Q: One arginine stands out at this site on the target, a lone positive charge in a patch otherwise made mostly of acids and greasy side chains. What is the protein, and what is set against it?

The target sequence: MLIIGFGKLAKMMVNAHPDKPLPVYNRTKQHVDENINAYYIPPVSFPEYTNVIIALPEEAALSFLEENIHTFPEHAAIYITSTSIRTEDIQTLYPGYTIVPAKFAGHALQADLEKNGGTFVVPESFPTEKTYFEKWLQGSFNVIHGEEIEVLEANQTAVEETVDLILKLEKKLTAKNIPEPVRTAVLQQIPAGVIHAHIRGEHGGFVKKIWKQKEEQNEEQNEN

The starting binder, a 64-residue minibinder: MIMSRADARAALAVFERHKDHPSPMYRFLLRIARRVIRRGDPDDDALLTAALELARRILEEDNQ

Co-folded model of the target and the binder:
Amino acid sequence: MLIIGFGKLAKMMVNAHPDKPLPVYNRTKQHVDENINAYYIPPVSFPEYTNVIIALPEEAALSFLEENIHTFPEHAAIYITSTSIRTEDIQTLYPGYTIVPAKFAGHALQADLEKNGGTFVVPESFPTEKTYFEKWLQGSFNVIHGEEIEVLEANQTAVEETVDLILKLEKKLTAKNIPEPVRTAVLQQIPAGVIHAHIRGEHGGFVKKIWKQKEEQNEEQNEN
Amino acid sequence: MIMSRADARAALAVFERHKDHPSPMYRFLLRIARRVIRRGDPDDDALLTAALELARRILEEDNQ
């Protein structure tokens, strides 16, 4: 597998991979050379790769494919990670290649910091490519079946609701005259801690009480 | 369903009115179409047709 790009998602992958250093192309060679978990691959070597993962933002990914896709072997599998790209459109443009959605359900920088993996999503229509990608990851990340639109909508909704939470929490704590050092300490740990406890089913008594109150409020609204 | 070069030029002229469309994909598709039309290589007629049909779909989705 050749990795194209060296942003947060590519760094997440190379840092977690058991067989690092990994082969990476990036427009700025120097960024790859500075990382011990990656080694630079020049464009002249692209014909050697039958599996390529594009870890670039949408506009950069599109420009890369326009310039370079024909340098890869015919029928190469091209894995698209940008959540904003419809991979069917890329497949229509380049029918000689297999264009595979490989979308990360999560936050790449945070997953890299946590060192606890994460989840890629590949559609059921790509069972061979899902198996290859899973084997290449060697357990560093989970790969599940799903549609690329599910990842786009889930990631976008989570970001939007998190921004709203931050804004509401800062406003409410300020209105209660809570000192800035205390507000910062609470913001750093409470939202993340409550979310992690929820996912693990490990809520403490105070959170359970609040949870019950919210359920009772919702039931009263639905009875009207 | 290969589009003739005459039809492709006419479609591109319409789509150029939206050259500053916020979609990176739409702007990319126009760039492909301009290049293929400029170079005139008939081996790229399928690519040209695909690019212009996808650009049309994106514009139509905006009107919904």

A: The target is the catalytic N-terminal domain of a pyrroline-5-carboxylate reductase from Sinobaca, an enzyme family that makes proline. The arginine is Arg86. Around it lie the target's acids Glu58, Glu59, Glu66 and Asp89, and its greasy residues Leu62, Ile90 and Leu93, with Thr92 and Tyr94 close by. The binder meets them with its second and third helices. Every structure and every verdict here is computed; no experiment stands behind any of it.

Q: Start on the binder's helix 2, at position 35. Up, down, or flat: predicted binding after p.Arg35Tyr?

A: Down, and by a large margin, in the prediction. In the starting design, Arg35 lies against the target's Glu66 and forms a salt bridge with it. With Tyr35 the model doesn't settle on a placement for the binder, so there are no new contacts to read. A likely reason is charge: tyrosine is neutral and can't pair with an acid as arginine does. The starting design remains the working design.

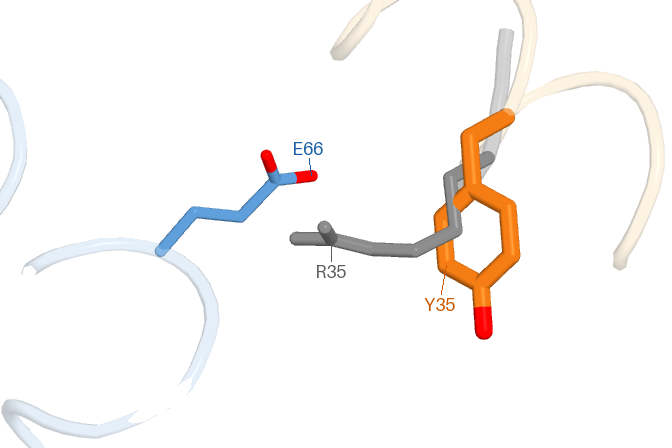
Close-up of p.Arg35Tyr, with the old side chain in gray, the new one in orange and the target's Glu66 in blue. The close-ups each come from a single predicted structure, whose polar contacts are dashed; the text goes by what most predictions agree on, which may be fewer bonds.

Q: Now helix 3. With respect to the target, is the p.Ala51Val variant predicted to bind more tightly than the working design?

A: No; binding is predicted to be weaker. Ala51 sits at the edge of the contact, only grazing the target's Leu93, and Val51 does much the same. Elsewhere, the binder's Ile32 loses Leu93 and its Ala50 loses Thr92. Valine's extra bulk may disturb the fit, but the contacts don't settle it. Ala51 stays.

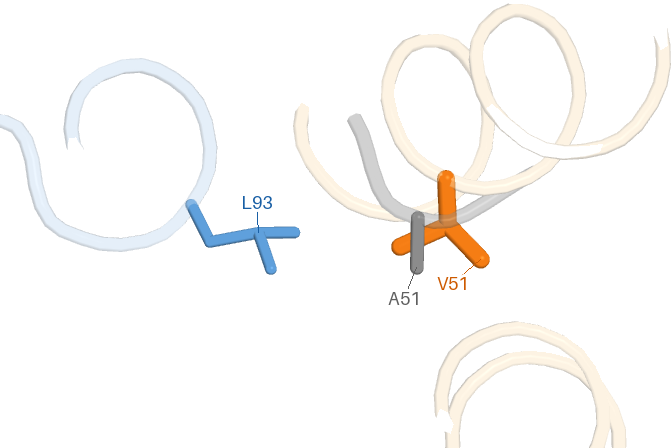
Close-up of p.Ala51Val beside the target's Leu93.

Q: Position 47 is also on helix 3. Pick the right word for the p.Leu47Gln variant's predicted binding: stronger or weaker?

A: Stronger, according to the model. Leu47 rests its greasy side chain on the target's Leu93. Gln47 instead makes a hydrogen bond from its side chain to the backbone of Leu93. The binder's Phe28 now touches Leu93 and Tyr94 as well, while Ile32 loses Leu93, and Ala50 and Leu54 lose Thr92. The gain probably owes something to glutamine's polar side chain, which can bond to a backbone where leucine's can't. Gln47 enters the working design.

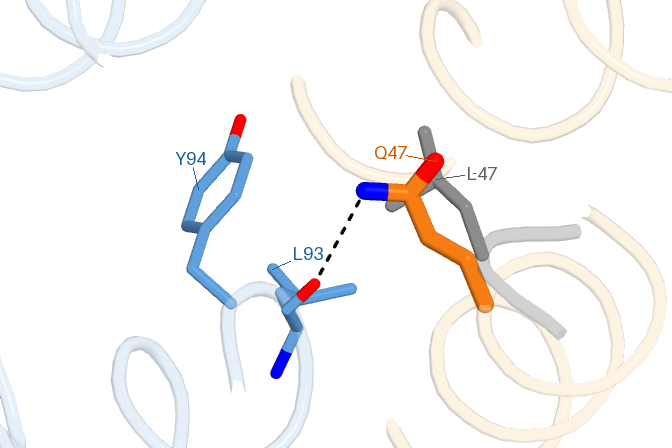
Close-up of p.Leu47Gln with the target's Leu93 and Tyr94.

Q: Asparagine carries the same amide on a shorter side chain. Is the p.Gln47Asn variant worth synthesizing if the goal is tighter predicted binding?

A: No, it is predicted to bind much worse. The hydrogen bond to Leu93's backbone disappears, and Asn47 only just reaches that residue. Phe28 also loses Tyr94. Three contacts appear in exchange: Ile32 on Leu93, Arg35 against Glu66 and Leu54 on Thr92. They don't rescue the prediction. Asparagine is likely too short here, so Gln47 stays.

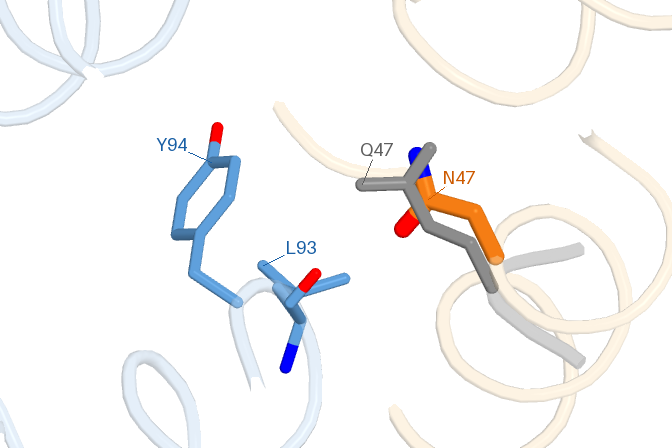
Close-up of p.Gln47Asn with the target's Leu93 and Tyr94.

Q: Back to helix 2, at position 29. Up, down, or flat: predicted binding after p.Leu29Trp?

A: Down, again by a large margin, in the model. Leu29 lies on the target's Leu93. With Trp29 the predicted placement of the binder is too uncertain to read contacts from. Tryptophan is far larger than leucine, and size is the likeliest problem. Leu29 is kept.

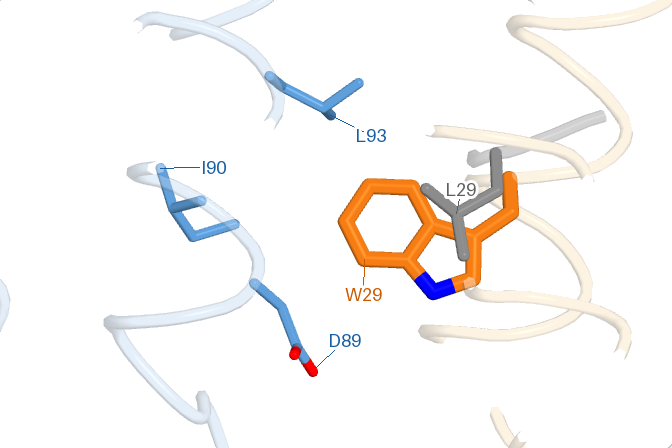
Close-up of p.Leu29Trp with the target's Asp89, Ile90 and Leu93.

Q: Position 57, on helix 3, is an arginine close to the target's own Arg86. With respect to the target, is the p.Arg57Met variant predicted to bind more tightly than the working design?

A: No; binding is predicted to be weaker. Arg57 has an awkward neighbour in Arg86, a like charge, but it also forms a salt bridge with the target's Asp89. Met57 removes both the repulsion and the salt bridge, and just brushes Arg86. Leu54 loses Leu93 too. The inference is that the pairing with Asp89 is worth more than the relief from Arg86. Arg57 stays.

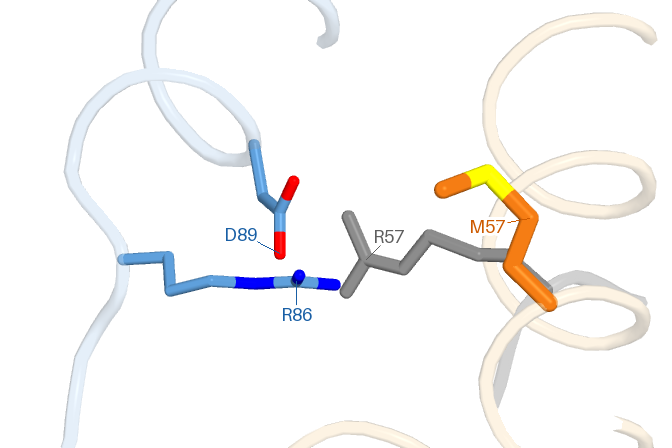
Close-up of p.Arg57Met with the target's Arg86 and Asp89.

Q: Next, two substitutions together, p.Phe28Tyr on helix 2 and p.Leu54Gln on helix 3. Pick the right word for the double variant's predicted binding: stronger or weaker?

A: Weaker, and by a lot, in the prediction. Phe28 touches the target's Leu62, Glu66, Leu93 and Tyr94. Tyr28 keeps the first three and makes a hydrogen bond to Tyr94. Leu54 rests on Asp89 and Leu93, whereas Gln54 keeps only Asp89. The binder's Glu61 also loses its salt bridge with Arg86, although Met25, Gln47 and Ala50 each gain a contact. Putting a polar side chain in place of Leu54 may be costly beside Leu93, but the two changes can't be separated. Neither is carried forward.

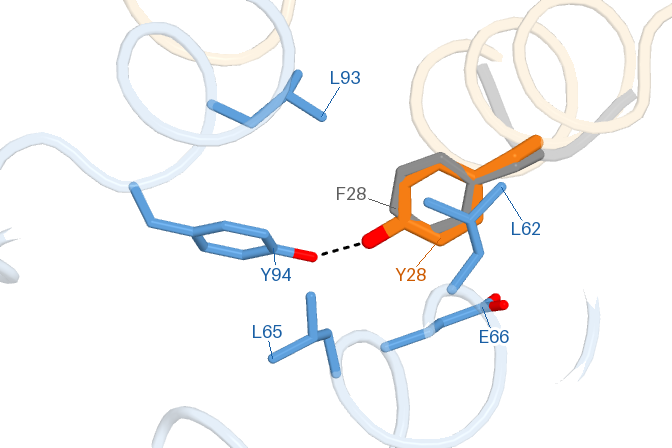
Close-up of p.Phe28Tyr with the target's Leu62, Leu65, Glu66, Leu93 and Tyr94.

Q: Another pair, this time both trimmed: p.Leu29Ala and p.Ala50Gly. Is this variant worth synthesizing if the goal is tighter predicted binding?

A: No, the model expects it to bind worse. Leu29 covers the target's Leu93, but Ala29 has no lasting contact with the target. Position 50 sits lightly near Thr92 and Leu93 both before and after. Met25 picks up Asp89 and Ile90, which isn't enough to compensate. Lost greasy surface at position 29 is a reasonable suspect, though the pairing leaves the blame unassigned. Leu29 and Ala50 remain.

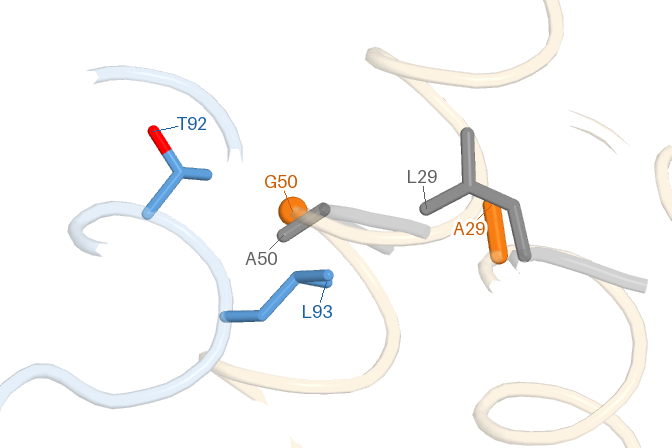
Close-up of p.Leu29Ala and p.Ala50Gly with the target's Thr92 and Leu93.

Q: Consider Met25, near the start of helix 2. Up, down, or flat: predicted binding after p.Met25Ile?

A: Down, by a large margin, in the model. The direct contact hardly explains it, since Met25 and Ile25 both rest on the target's Leu62. Glu61, away on helix 3, loses its salt bridge with Arg86. Isoleucine is branched and stiffer than methionine, which may suit this spot poorly, but that is a guess. Met25 stays.

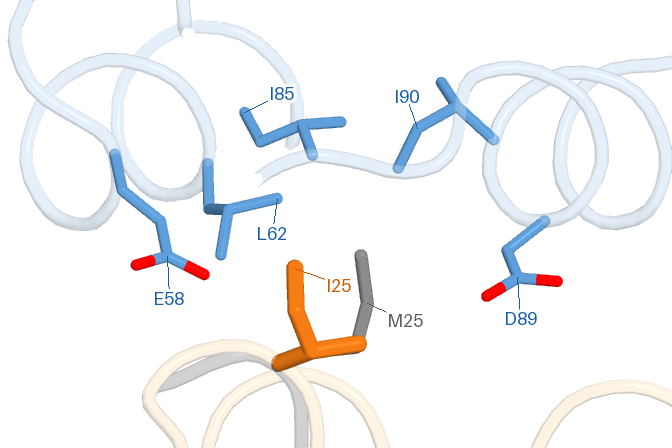
Close-up of p.Met25Ile with the target's Glu58, Leu62, Ile85, Asp89 and Ile90.

Q: Now two helix 3 substitutions at once, p.Leu54Val and p.Arg57Gln. With respect to the target, is this variant predicted to bind more tightly than the working design?

A: No; binding is predicted to be far weaker. Val54 keeps Asp89 and gains Thr92 but lets go of Leu93. Gln57 gives up the salt bridge with Asp89 and only skims Arg86. New contacts from Met25 to Asp89 and Ile90, and from Arg35 to Glu66, don't make up for it. Losing the charge at position 57 fits the earlier result with methionine, but the share due to Val54 is unknown. Both residues revert.

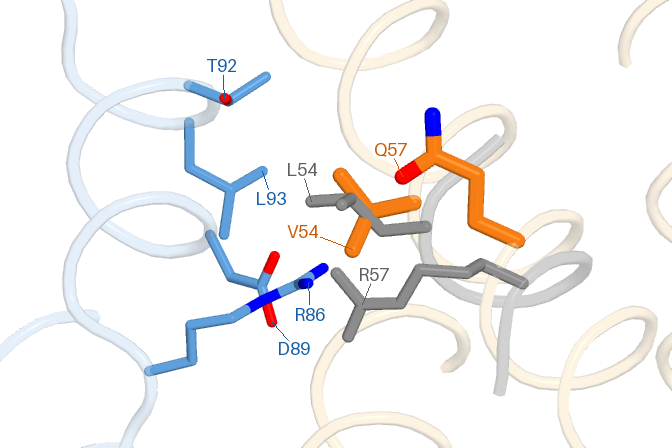
Close-up of p.Leu54Val and p.Arg57Gln with the target's Arg86, Asp89, Thr92 and Leu93.

Q: Helix 2 has another arginine, at position 31. Pick the right word for the p.Arg31Met variant's predicted binding: stronger or weaker?

A: Weaker, by the model's reckoning. Arg31 forms a salt bridge with the target's Glu66. Met31 still lies against Glu66 but has no charge to offer it, and Phe28 loses Tyr94. Swapping a charge pair for plain contact with an acid is probably a poor trade. Arg31 stays.

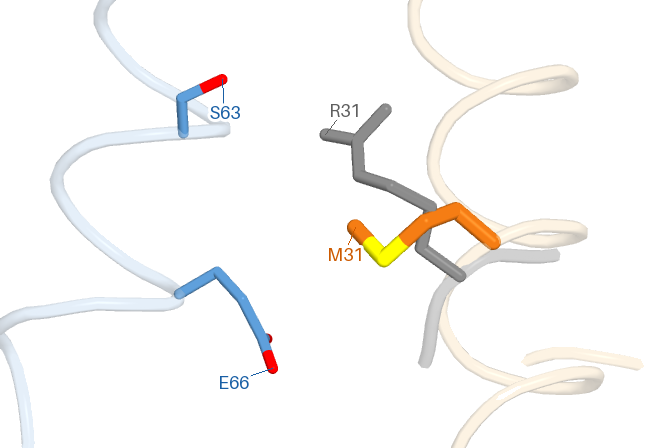
Close-up of p.Arg31Met with the target's Ser63 and Glu66.

Q: Glu61, on helix 3, faces the target's lone arginine. Is the p.Glu61Asp variant worth synthesizing if the goal is tighter predicted binding?

A: Probably not; predicted binding looks unchanged. Glu61 has a salt bridge with Arg86, and Asp61, one carbon shorter, makes no lasting contact. That the loss costs nothing visible suggests this salt bridge contributes little. The working design keeps Glu61.

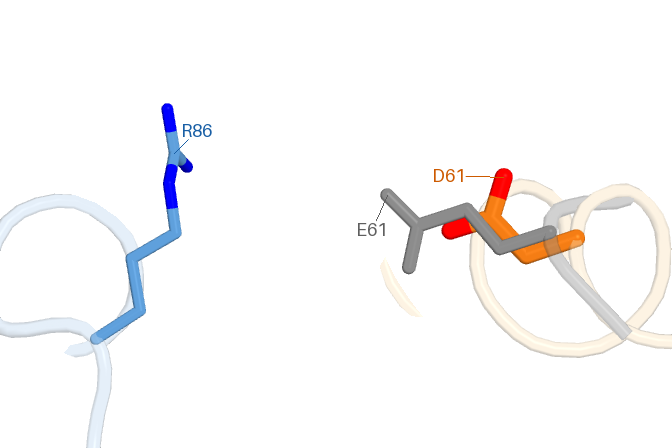
Close-up of p.Glu61Asp with the target's Arg86.

Q: Positions 28 and 54 come up together again, now as p.Phe28Met and p.Leu54Ile. Up, down, or flat: predicted binding after both?

A: Up, in the prediction. Met28 keeps Leu62 and Glu66 but gives up Leu93 and Tyr94. Ile54 holds Asp89 and Leu93 and adds Thr92. Around them, Met25 reaches Ile90, Ile32 touches Leu93 and Ala50 touches Thr92. Both new side chains are greasy, which suits this surface, but nothing shows which one helps. Met28 and Ile54 both join the working design.

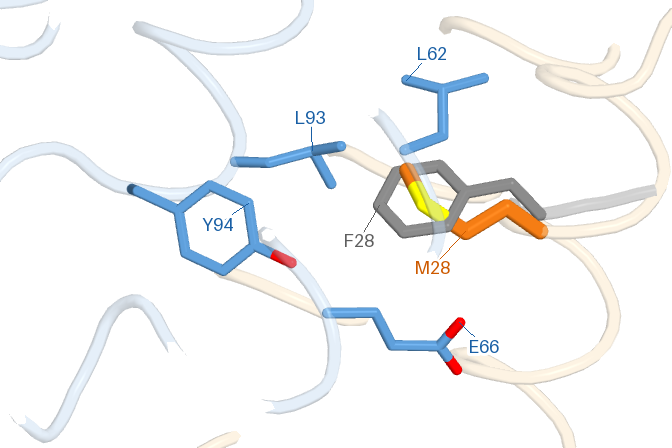
Close-up of p.Phe28Met with the target's Leu62, Glu66, Leu93 and Tyr94.

Q: His18 is on helix 1, which is not one of the two contacting helices. With respect to the target, is the p.His18Asn variant predicted to bind more tightly than the working design?

A: No, binding is essentially unchanged in the prediction. Neither His18 nor Asn18 has a lasting contact with the target, so a flat result is unsurprising. His18 stays.

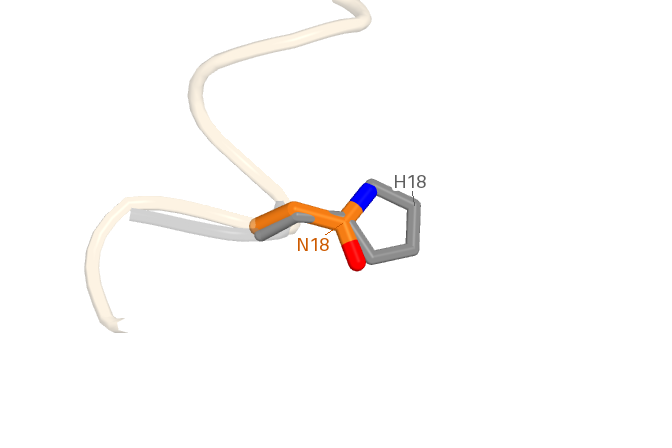
Close-up of p.His18Asn, with no target residue near enough to be drawn.

Q: Return to position 29, where leucine is still in place. Pick the right word for the p.Leu29Val variant's predicted binding: stronger or weaker?

A: Stronger, the model suggests. Val29 still rests on the target's Leu93, as Leu29 does. Met28 gains Tyr94, while Ile54 loses Thr92 and Glu61 loses its salt bridge with Arg86. A slightly smaller greasy side chain may simply fit better here. Val29 is carried forward.

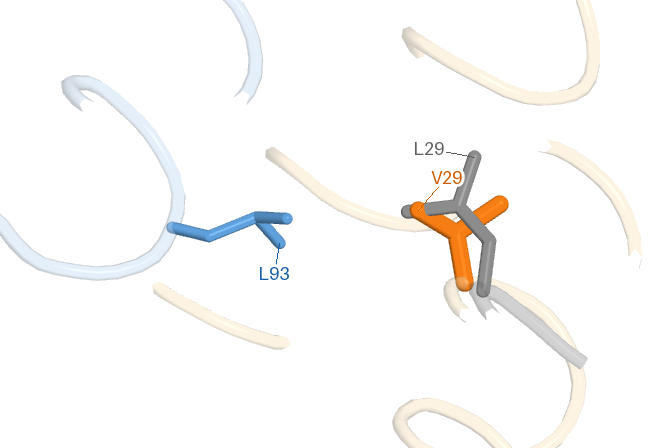
Close-up of p.Leu29Val with the target's Leu93.

Q: Position 57 once more, with an aromatic side chain. Is the p.Arg57Trp variant worth synthesizing if the goal is tighter predicted binding?

A: No, weaker binding is predicted. Arg57 touches Arg86 and holds its salt bridge with Asp89. Trp57 keeps the contact with Arg86 but has no charge for Asp89, the likely reason for the drop. Arg57 stays.

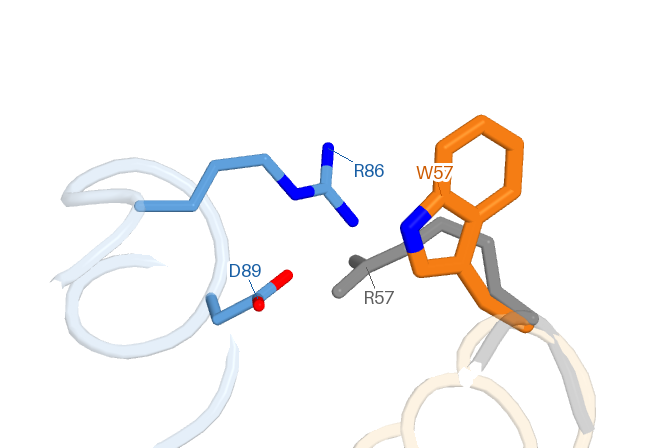
Close-up of p.Arg57Trp with the target's Arg86 and Asp89.

Q: Which design is best overall, then?

A: The one carrying Met28, Val29, Gln47 and Ile54. It is predicted to bind far better than the starting design, though whether it binds at all is untested.

The final binder: MIMSRADARAALAVFERHKDHPSPMYRMVLRIARRVIRRGDPDDDAQLTAALEIARRILEEDNQ

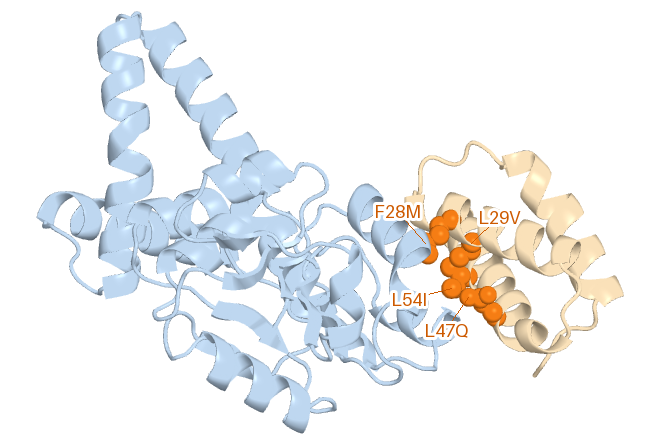
The whole final complex, target in pale blue and binder in pale orange, with the side chains that differ from the start shown as orange spheres.

Q: So what does this target want from a binder?

A: The predictions favor positive charge facing its acids. Arg31 and Arg35 pair with Glu66, and Arg57 pairs with Asp89; each uncharged replacement tried at these positions is predicted to do worse, though glutamine at 57 was tried only alongside Val54. Arg27 pairs with Glu59 but was never varied.

Around Leu93, they favor greasy side chains of moderate size. At position 29, valine beats leucine and tryptophan does badly; alanine also falls short, but only in a pair. Isoleucine at 54 and methionine at 28 come out ahead together, so their credit is shared. Methionine at 25 is preferred to isoleucine, for reasons the contacts leave open. Position 47 is the polar exception: glutamine reaches Leu93's backbone, and asparagine falls short.

What to avoid, on these predictions, is giving up the arginines facing Glu66 and Asp89, crowding position 29, or adding bulk at Ala51. The lone Arg86 seems less demanding than it looks, since shortening its partner Glu61 changes little.